What Shapes a Nanobody's Fit to Histidinol-Phosphate Transaminase

The starting design is a 120-residue nanobody modelled against bacterial histidinol-phosphate transaminase, or possibly one domain of it. All structures and outcomes here are computed by a model, and none is measured. Residues are numbered sequentially along each chain, without an antibody numbering scheme.

Target sequence: MRLPYHLSRITQVSATAALRHSGVLLAQVASLREERDALVEWLRGRGFEVAPSDANFVLFGRFPDRHAVWQGLLDRGVLIRETGPEGWLRVSVGTPEETAAFRDALDDVLGTPRG

Starting nanobody: QVQLQESGGGLVQAGGSLRLSCAASGSDFIFNFMGWYRQAPGKQRELVAHSLNSGIINYADSVKGRFTISRDNAKNTVYLQMNSLKPEDTAVYYCNAFVYPEGRGKYDYWGQGTQVTVSS

This is the structural model for those sequences.
Amino acid sequence: MRLPYHLSRITQVSATAALRHSGVLLAQVASLREERDALVEWLRGRGFEVAPSDANFVLFGRFPDRHAVWQGLLDRGVLIRETGPEGWLRVSVGTPEETAAFRDALDDVLGTPRG
Amino acid sequence: QVQLQESGGGLVQAGGSLRLSCAASGSDFIFNFMGWYRQAPGKQRELVAHSLNSGIINYADSVKGRFTISRDNAKNTVYLQMNSLKPEDTAVYYCNAFVYPEGRGKYDYWGQGTQVTVSS
Repeated sequence: MRLPYHLSRITQVSATAALRHSGVLLAQVASLREERDALVEWLRGRGFEVAPSDANFVLFGRFPDRHAVWQGLLDRGVLIRETGPEGWLRVSVGTPEETAAFRDALDDVLGTPRG
Repeated sequence: QVQLQESGGGLVQAGGSLRLSCAASGSDFIFNFMGWYRQAPGKQRELVAHSLNSGIINYADSVKGRFTISRDNAKNTVYLQMNSLKPEDTAVYYCNAFVYPEGRGKYDYWGQGTQVTVSS
């Protein structure tokens, strides 16, 4: 679509600013979706059930004692929510650094040794 | 095949002590959770204690300060030391072990249960 050349200067500046902001917002949404999908795949690889979500959080389970896991994560500086069906937890999708901290803390809390 | 075998139940007077043991056999992995549940007649099964592989422990409020769970990962064994027993502790005690499967398999394993009876 071509803008008419008679479009006011204020309208053109406002449209350019809106397009610039929506480009940044779309890139942020795509990055969050990539981080969420990577986290979902990581959780499924650990044997968790993961509920589908288009939001910026992930529901995962099942824990025989979700409160103990929640407290263990909190003690390690990772705060998530005890939300969802019984035995499930909710983690917000954040920065790659926050997600890495969550993954490390969860492995530590569950004592997931490698070999 | 994974099997859980409880031992140490029995009849004891109020104020007494018992120590339950649960040994897991038939697995080459370490469980993420091992713990104890109990079920009194006419009631739903309830959590008593969990021990996470990391060393994190959680107790039901009704047993805090009286019961102690411990775990020996080298033996795949979990213990429940029960002190200051009360008649309301009377139940069948079930060992539970839980592991997240790599690929296929089960999450939960359960023992057959061991009866604990506390007389007044």

The nanobody sits across the target's Arg62–Asp65 loop and the end of its last helix. In CDR1, Phe33 lies against target Phe63, Pro64, Val69 and Leu110. CDR2 hydrogen-bonds to target Asp65 and to the backbone of Val109 and Gly111. CDR3 reaches target Gly47 and Phe48, and its Asp108 forms a salt bridge with target Arg62. Each candidate mutates the nanobody and is compared with the parent, the best design so far.

1. Proline 101 to isoleucine has a strongly negative predicted effect. This CDR3 proline only grazes target Gly47, and the mutant cannot be placed reliably. Contacts explain little here, though proline's rigid ring may hold the loop in shape.

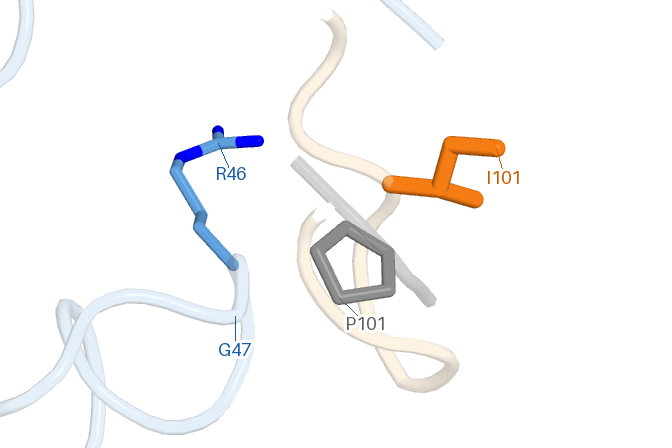
Proline 101 to isoleucine near target Arg46 and Gly47, with the old side chain gray, the new one orange and target residues blue. Only one of the repeated predictions is pictured each time, with dashes for its possible hydrogen bonds; the description keeps to bonds found in a majority of the models.

2. With asparagine 58 to histidine, the modelled interface improves. Both side chains at this CDR2 position touch and hydrogen-bond to target Asp65, while binder Tyr100 loses its contact with target Leu110. These contacts do not explain the gain, although histidine is a good partner for a carboxylate. His58 is carried forward.

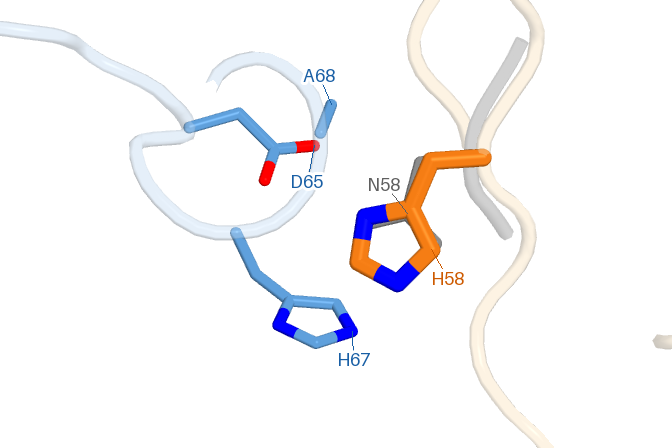
Asparagine 58 to histidine beside target Asp65, His67 and Ala68.

3. Phenylalanine 33 to methionine is expected to reduce affinity sharply. The ring spans target Phe63, Pro64, Asp65, Val69 and Leu110, whereas methionine reaches only Pro64. Binder Tyr100 also loses its hydrogen bond to the target's Arg62 backbone, and new contacts elsewhere do not compensate. A flexible chain seems a poor substitute for a broad ring on this largely nonpolar patch.

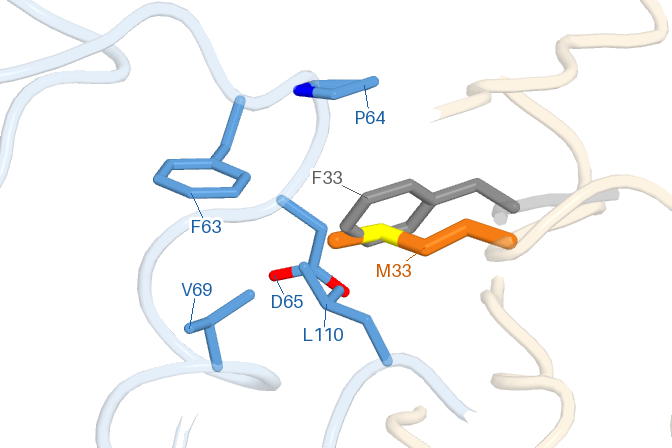
Phenylalanine 33 to methionine among target Phe63, Pro64, Val69 and Leu110.

4. Asparagine 32 to isoleucine, together with histidine 58 to tyrosine, is computed to be highly unfavorable. In the parent, Asn32 in CDR1 hydrogen-bonds to the target's Leu110 backbone, and His58 to target Asp65. The mutant has no dependable binding position. Isoleucine's side chain cannot hydrogen-bond and tyrosine is bulkier than histidine, so either could be responsible.

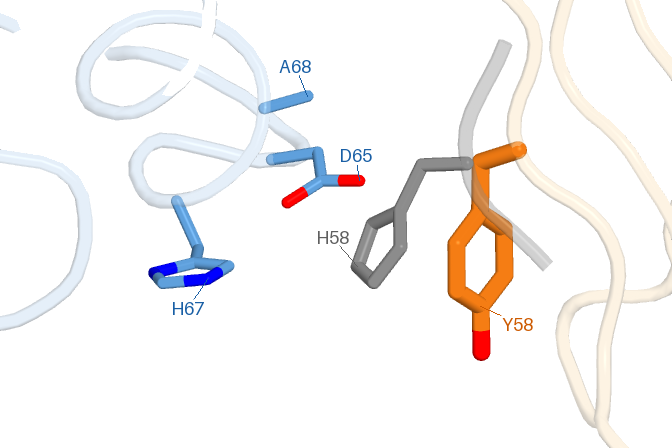
Histidine 58 to tyrosine near target Asp65, His67 and Ala68.

5. Asparagine 53 to tyrosine gives what is expected to be a weaker binder. Tyrosine still rests on target Gly111 but loses this CDR2 position's hydrogen bond to the Gly111 backbone. Binder Asn32, Leu52 and Ile56 gain some packing, which apparently does not make up for it.

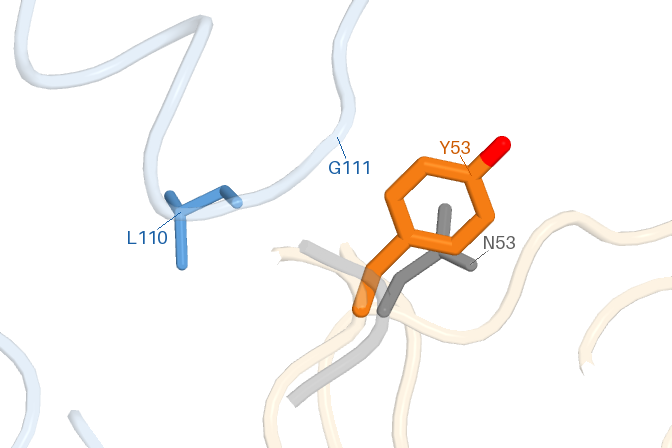
Asparagine 53 to tyrosine next to target Leu110 and Gly111.

6. For phenylalanine 98 to methionine, the modelled interface deteriorates badly. Both residues touch target Pro64 from CDR3, so the contacts alone do not account for the drop. Aromatic rings stack well against proline, which may be what methionine lacks.

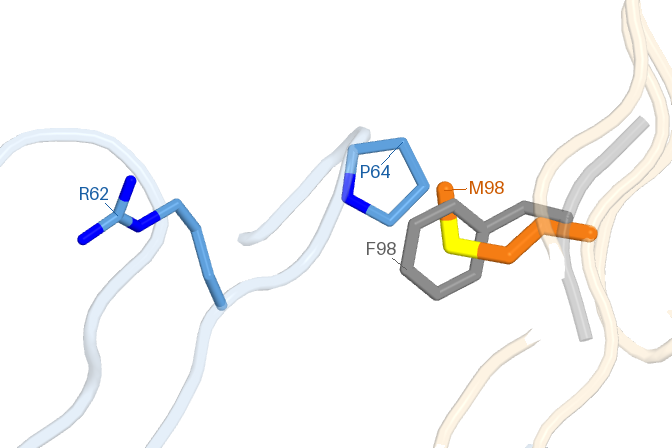
Phenylalanine 98 to methionine by target Arg62 and Pro64.

7. Phenylalanine 98 to arginine is also computed to be very unfavorable. The ring that covers target Pro64 is gone, and the model finds no convincing way to dock the mutant. A positive charge near target Arg62 may add to the cost.

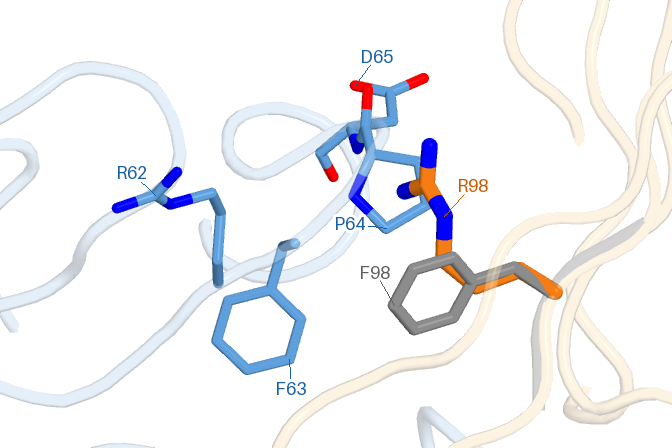
Phenylalanine 98 to arginine, overlaid on the parent's pose, with target Arg62, Phe63, Pro64 and Asp65.

8. Isoleucine 56 to histidine is expected to make a much weaker binder. Isoleucine in CDR2 leans on target Val109, while histidine instead meets target Ala68, Gln71 and Gly72. Binder Leu52 and His58 pick up contacts too, but the snug pairing of isoleucine and valine seems to be worth more.

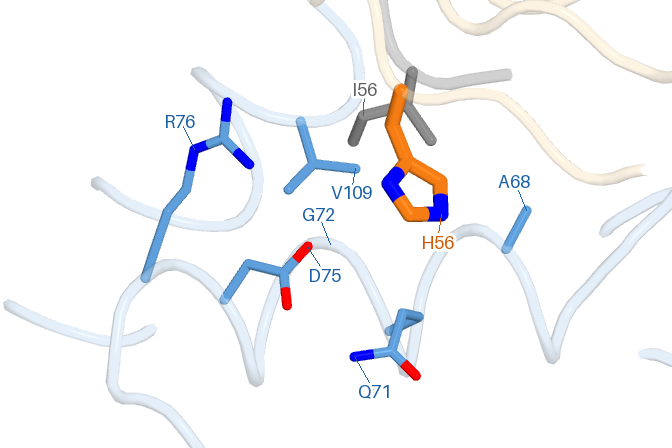
Isoleucine 56 to histidine near target Ala68, Gln71, Gly72 and Val109.

9. The predicted effect of leucine 52 to alanine is heavily negative. This CDR2 leucine only brushes target Ala68 and Val109, yet shortening it leaves the nanobody without a reliable placement. It may fill space between the two target helices that a methyl group cannot.

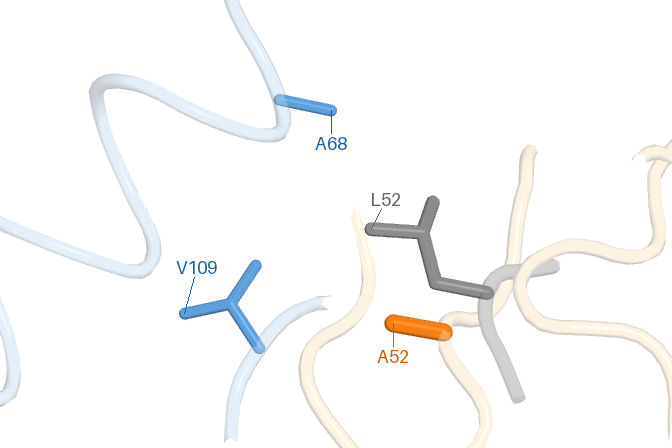
Leucine 52 to alanine facing target Ala68 and Val109.

10. Combining asparagine 53 to arginine with glutamate 102 to arginine is expected to enhance affinity. Arg53 keeps the hydrogen bond to the target's Gly111 backbone, and its longer chain also reaches target Pro113. In CDR3, Glu102 only skims target Gly45 and Arg46, while Arg102 puts a like charge near Arg46. The first change looks more helpful, but neither is tested alone. Both enter the parent.

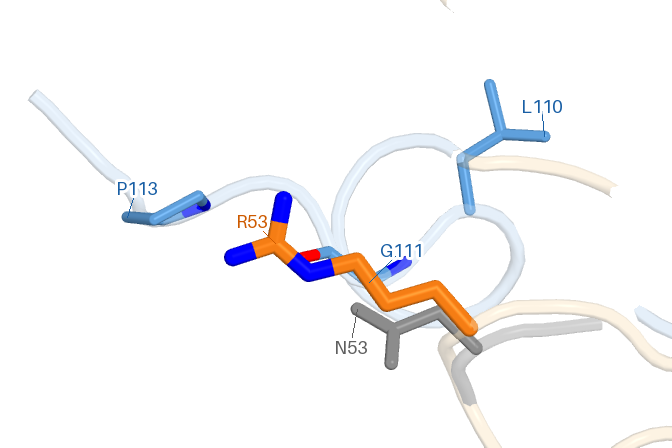
Asparagine 53 to arginine alongside target Leu110, Gly111 and Pro113.

11. Leucine 52 to phenylalanine is computed to be favorable. Where leucine makes glancing contact with target Ala68, Val69 and Val109, phenylalanine sits firmly against them, though binder Phe33 loses touch with target Asp65. The ring appears to fill this nonpolar space more completely, and Phe52 is kept.

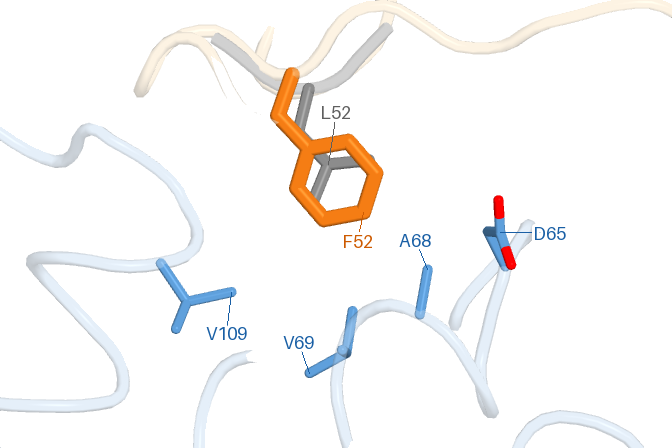
Leucine 52 to phenylalanine among target Asp65, Ala68, Val69 and Val109.

12. With phenylalanine 98 to aspartate and arginine 102 to glutamine, the modelled interface deteriorates severely. The parent's Phe98 lies against target Arg62 and Pro64, and Arg102 is close to target Arg46, but the mutant's placement is uncertain. Losing the ring is the likelier cause, given the earlier results at 98, although this pair cannot separate the effects.

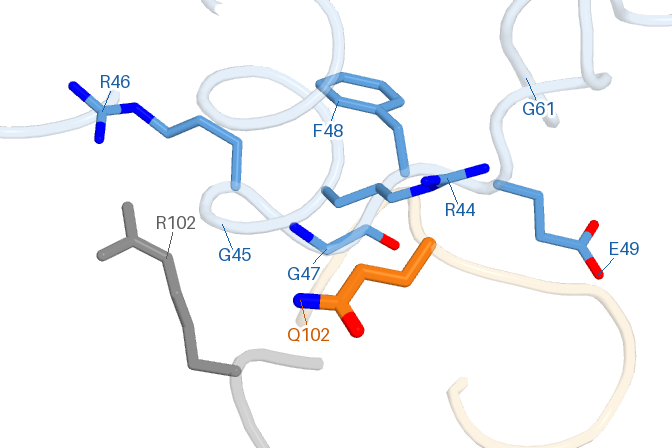
Arginine 102 to glutamine, overlaid on the parent's pose, near target Gly45, Arg46 and Gly47.

13. Phenylalanine 52 to tryptophan is expected to reduce affinity greatly. Phenylalanine nestles against target Ala68, Val69 and Val109, while the tryptophan variant yields no trustworthy complex. The space seems to have a size limit that the double ring exceeds.

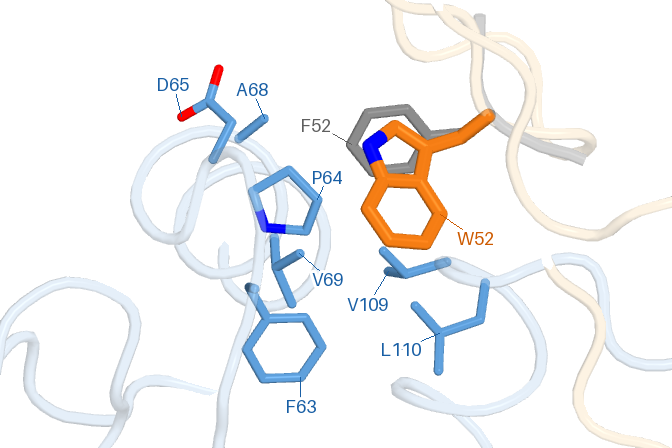
Phenylalanine 52 to tryptophan near target Ala68, Val69, Val109 and Leu110.

14. Arginine 102 to glycine has an essentially neutral predicted effect. The like charge beside target Arg46 disappears, and glycine only just reaches target Gly47. Neither the arginine's bulk nor its charge seems to matter much, and the parent keeps Arg102.

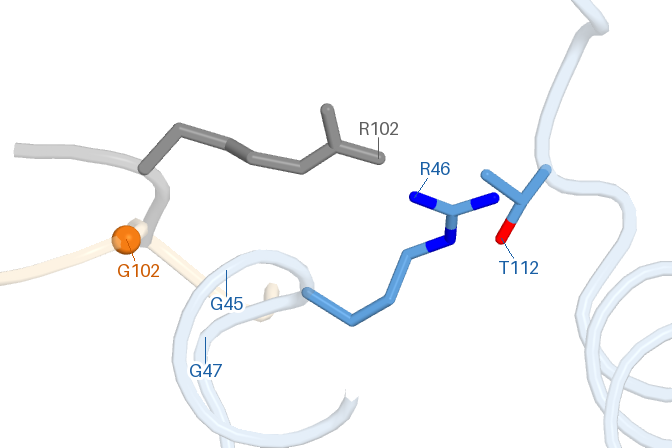
Arginine 102 to glycine near target Gly45, Arg46 and Gly47.

15. Phenylalanine 33 to arginine is expected to give a far weaker binder. The parent's ring covers target Pro64, Val69 and Leu110, and with arginine the model cannot settle on a binding position. As with methionine, the flat ring is lost, and here a charge would also face nonpolar side chains.

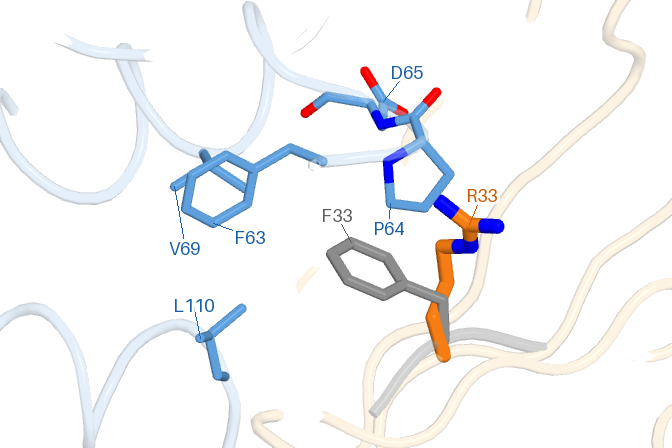
Phenylalanine 33 to arginine, overlaid on the parent's pose, with target Phe63, Pro64, Val69 and Leu110.

16. For phenylalanine 52 to arginine, the predicted effect is strongly negative. The packing against target Ala68, Val69 and Val109 gives way to an unreliable docking. Those side chains offer a charged group no partner, so burying one there is probably costly.

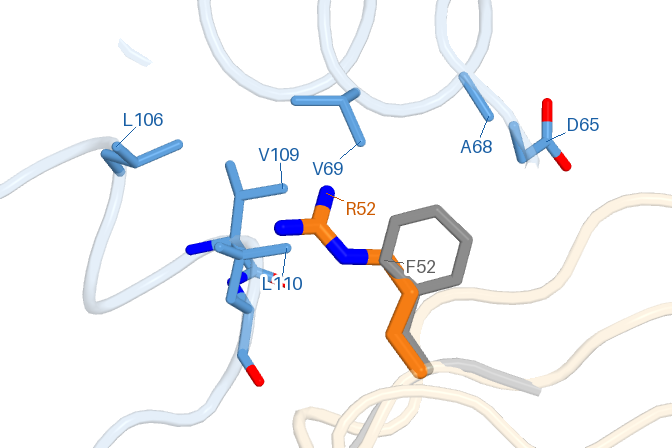
Phenylalanine 52 to arginine, overlaid on the parent's pose, with target Asp65, Ala68, Val69 and Val109.

17. Arginine 102 to asparagine leaves the modelled interface about the same. Asparagine removes the like charge near target Arg46 and makes no consistent contact of its own. Like glycine, it suggests that this position contributes little, and the parent stands.

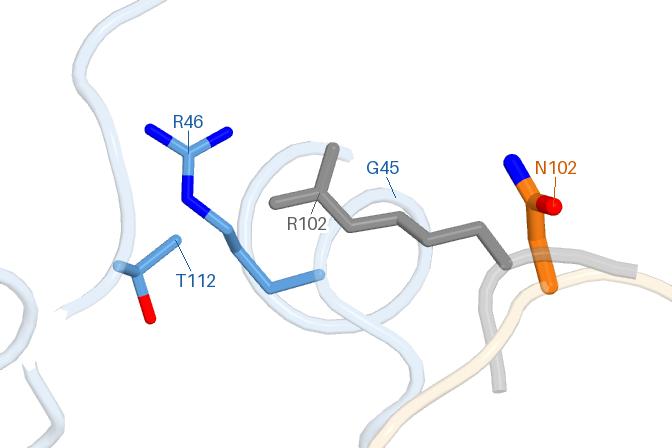
Arginine 102 to asparagine near target Gly45, Arg46 and Thr112.

The best design overall is candidate 11, which carries Phe52, Arg53, His58 and Arg102. Its interface is modelled with confidence, and it is expected to be a much stronger binder than the starting design.

Final nanobody: QVQLQESGGGLVQAGGSLRLSCAASGSDFIFNFMGWYRQAPGKQRELVAHSFRSGIIHYADSVKGRFTISRDNAKNTVYLQMNSLKPEDTAVYYCNAFVYPRGRGKYDYWGQGTQVTVSS

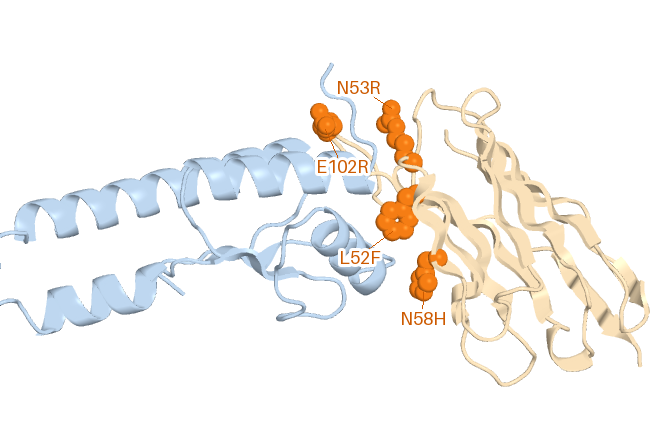
The whole final complex, with the target pale blue, the nanobody pale orange and the side chains that differ from the start as orange spheres.

The predictions favor a nonpolar core of well-matched shapes: binder Phe33 over target Pro64, Val69 and Leu110, Phe98 against target Pro64, and Ile56 against target Val109. Position 52 does best with phenylalanine, which seems large enough to meet target Ala68, Val69 and Val109 without crowding them.

Around that core, they favor histidine at binder position 58 for target Asp65, and a side chain at 53 that hydrogen-bonds to the target's Gly111 backbone, as arginine does. Binder Asn32, His50, Ser54, Tyr100, Tyr107 and Asp108 supply further polar contacts, though none is tested alone. Pro101 is worth keeping, while position 102 accepts arginine, glycine or asparagine about equally. The predictions argue against methionine or arginine at 33 and 98, alanine, tryptophan or arginine at 52, tyrosine at 53 and histidine at 56.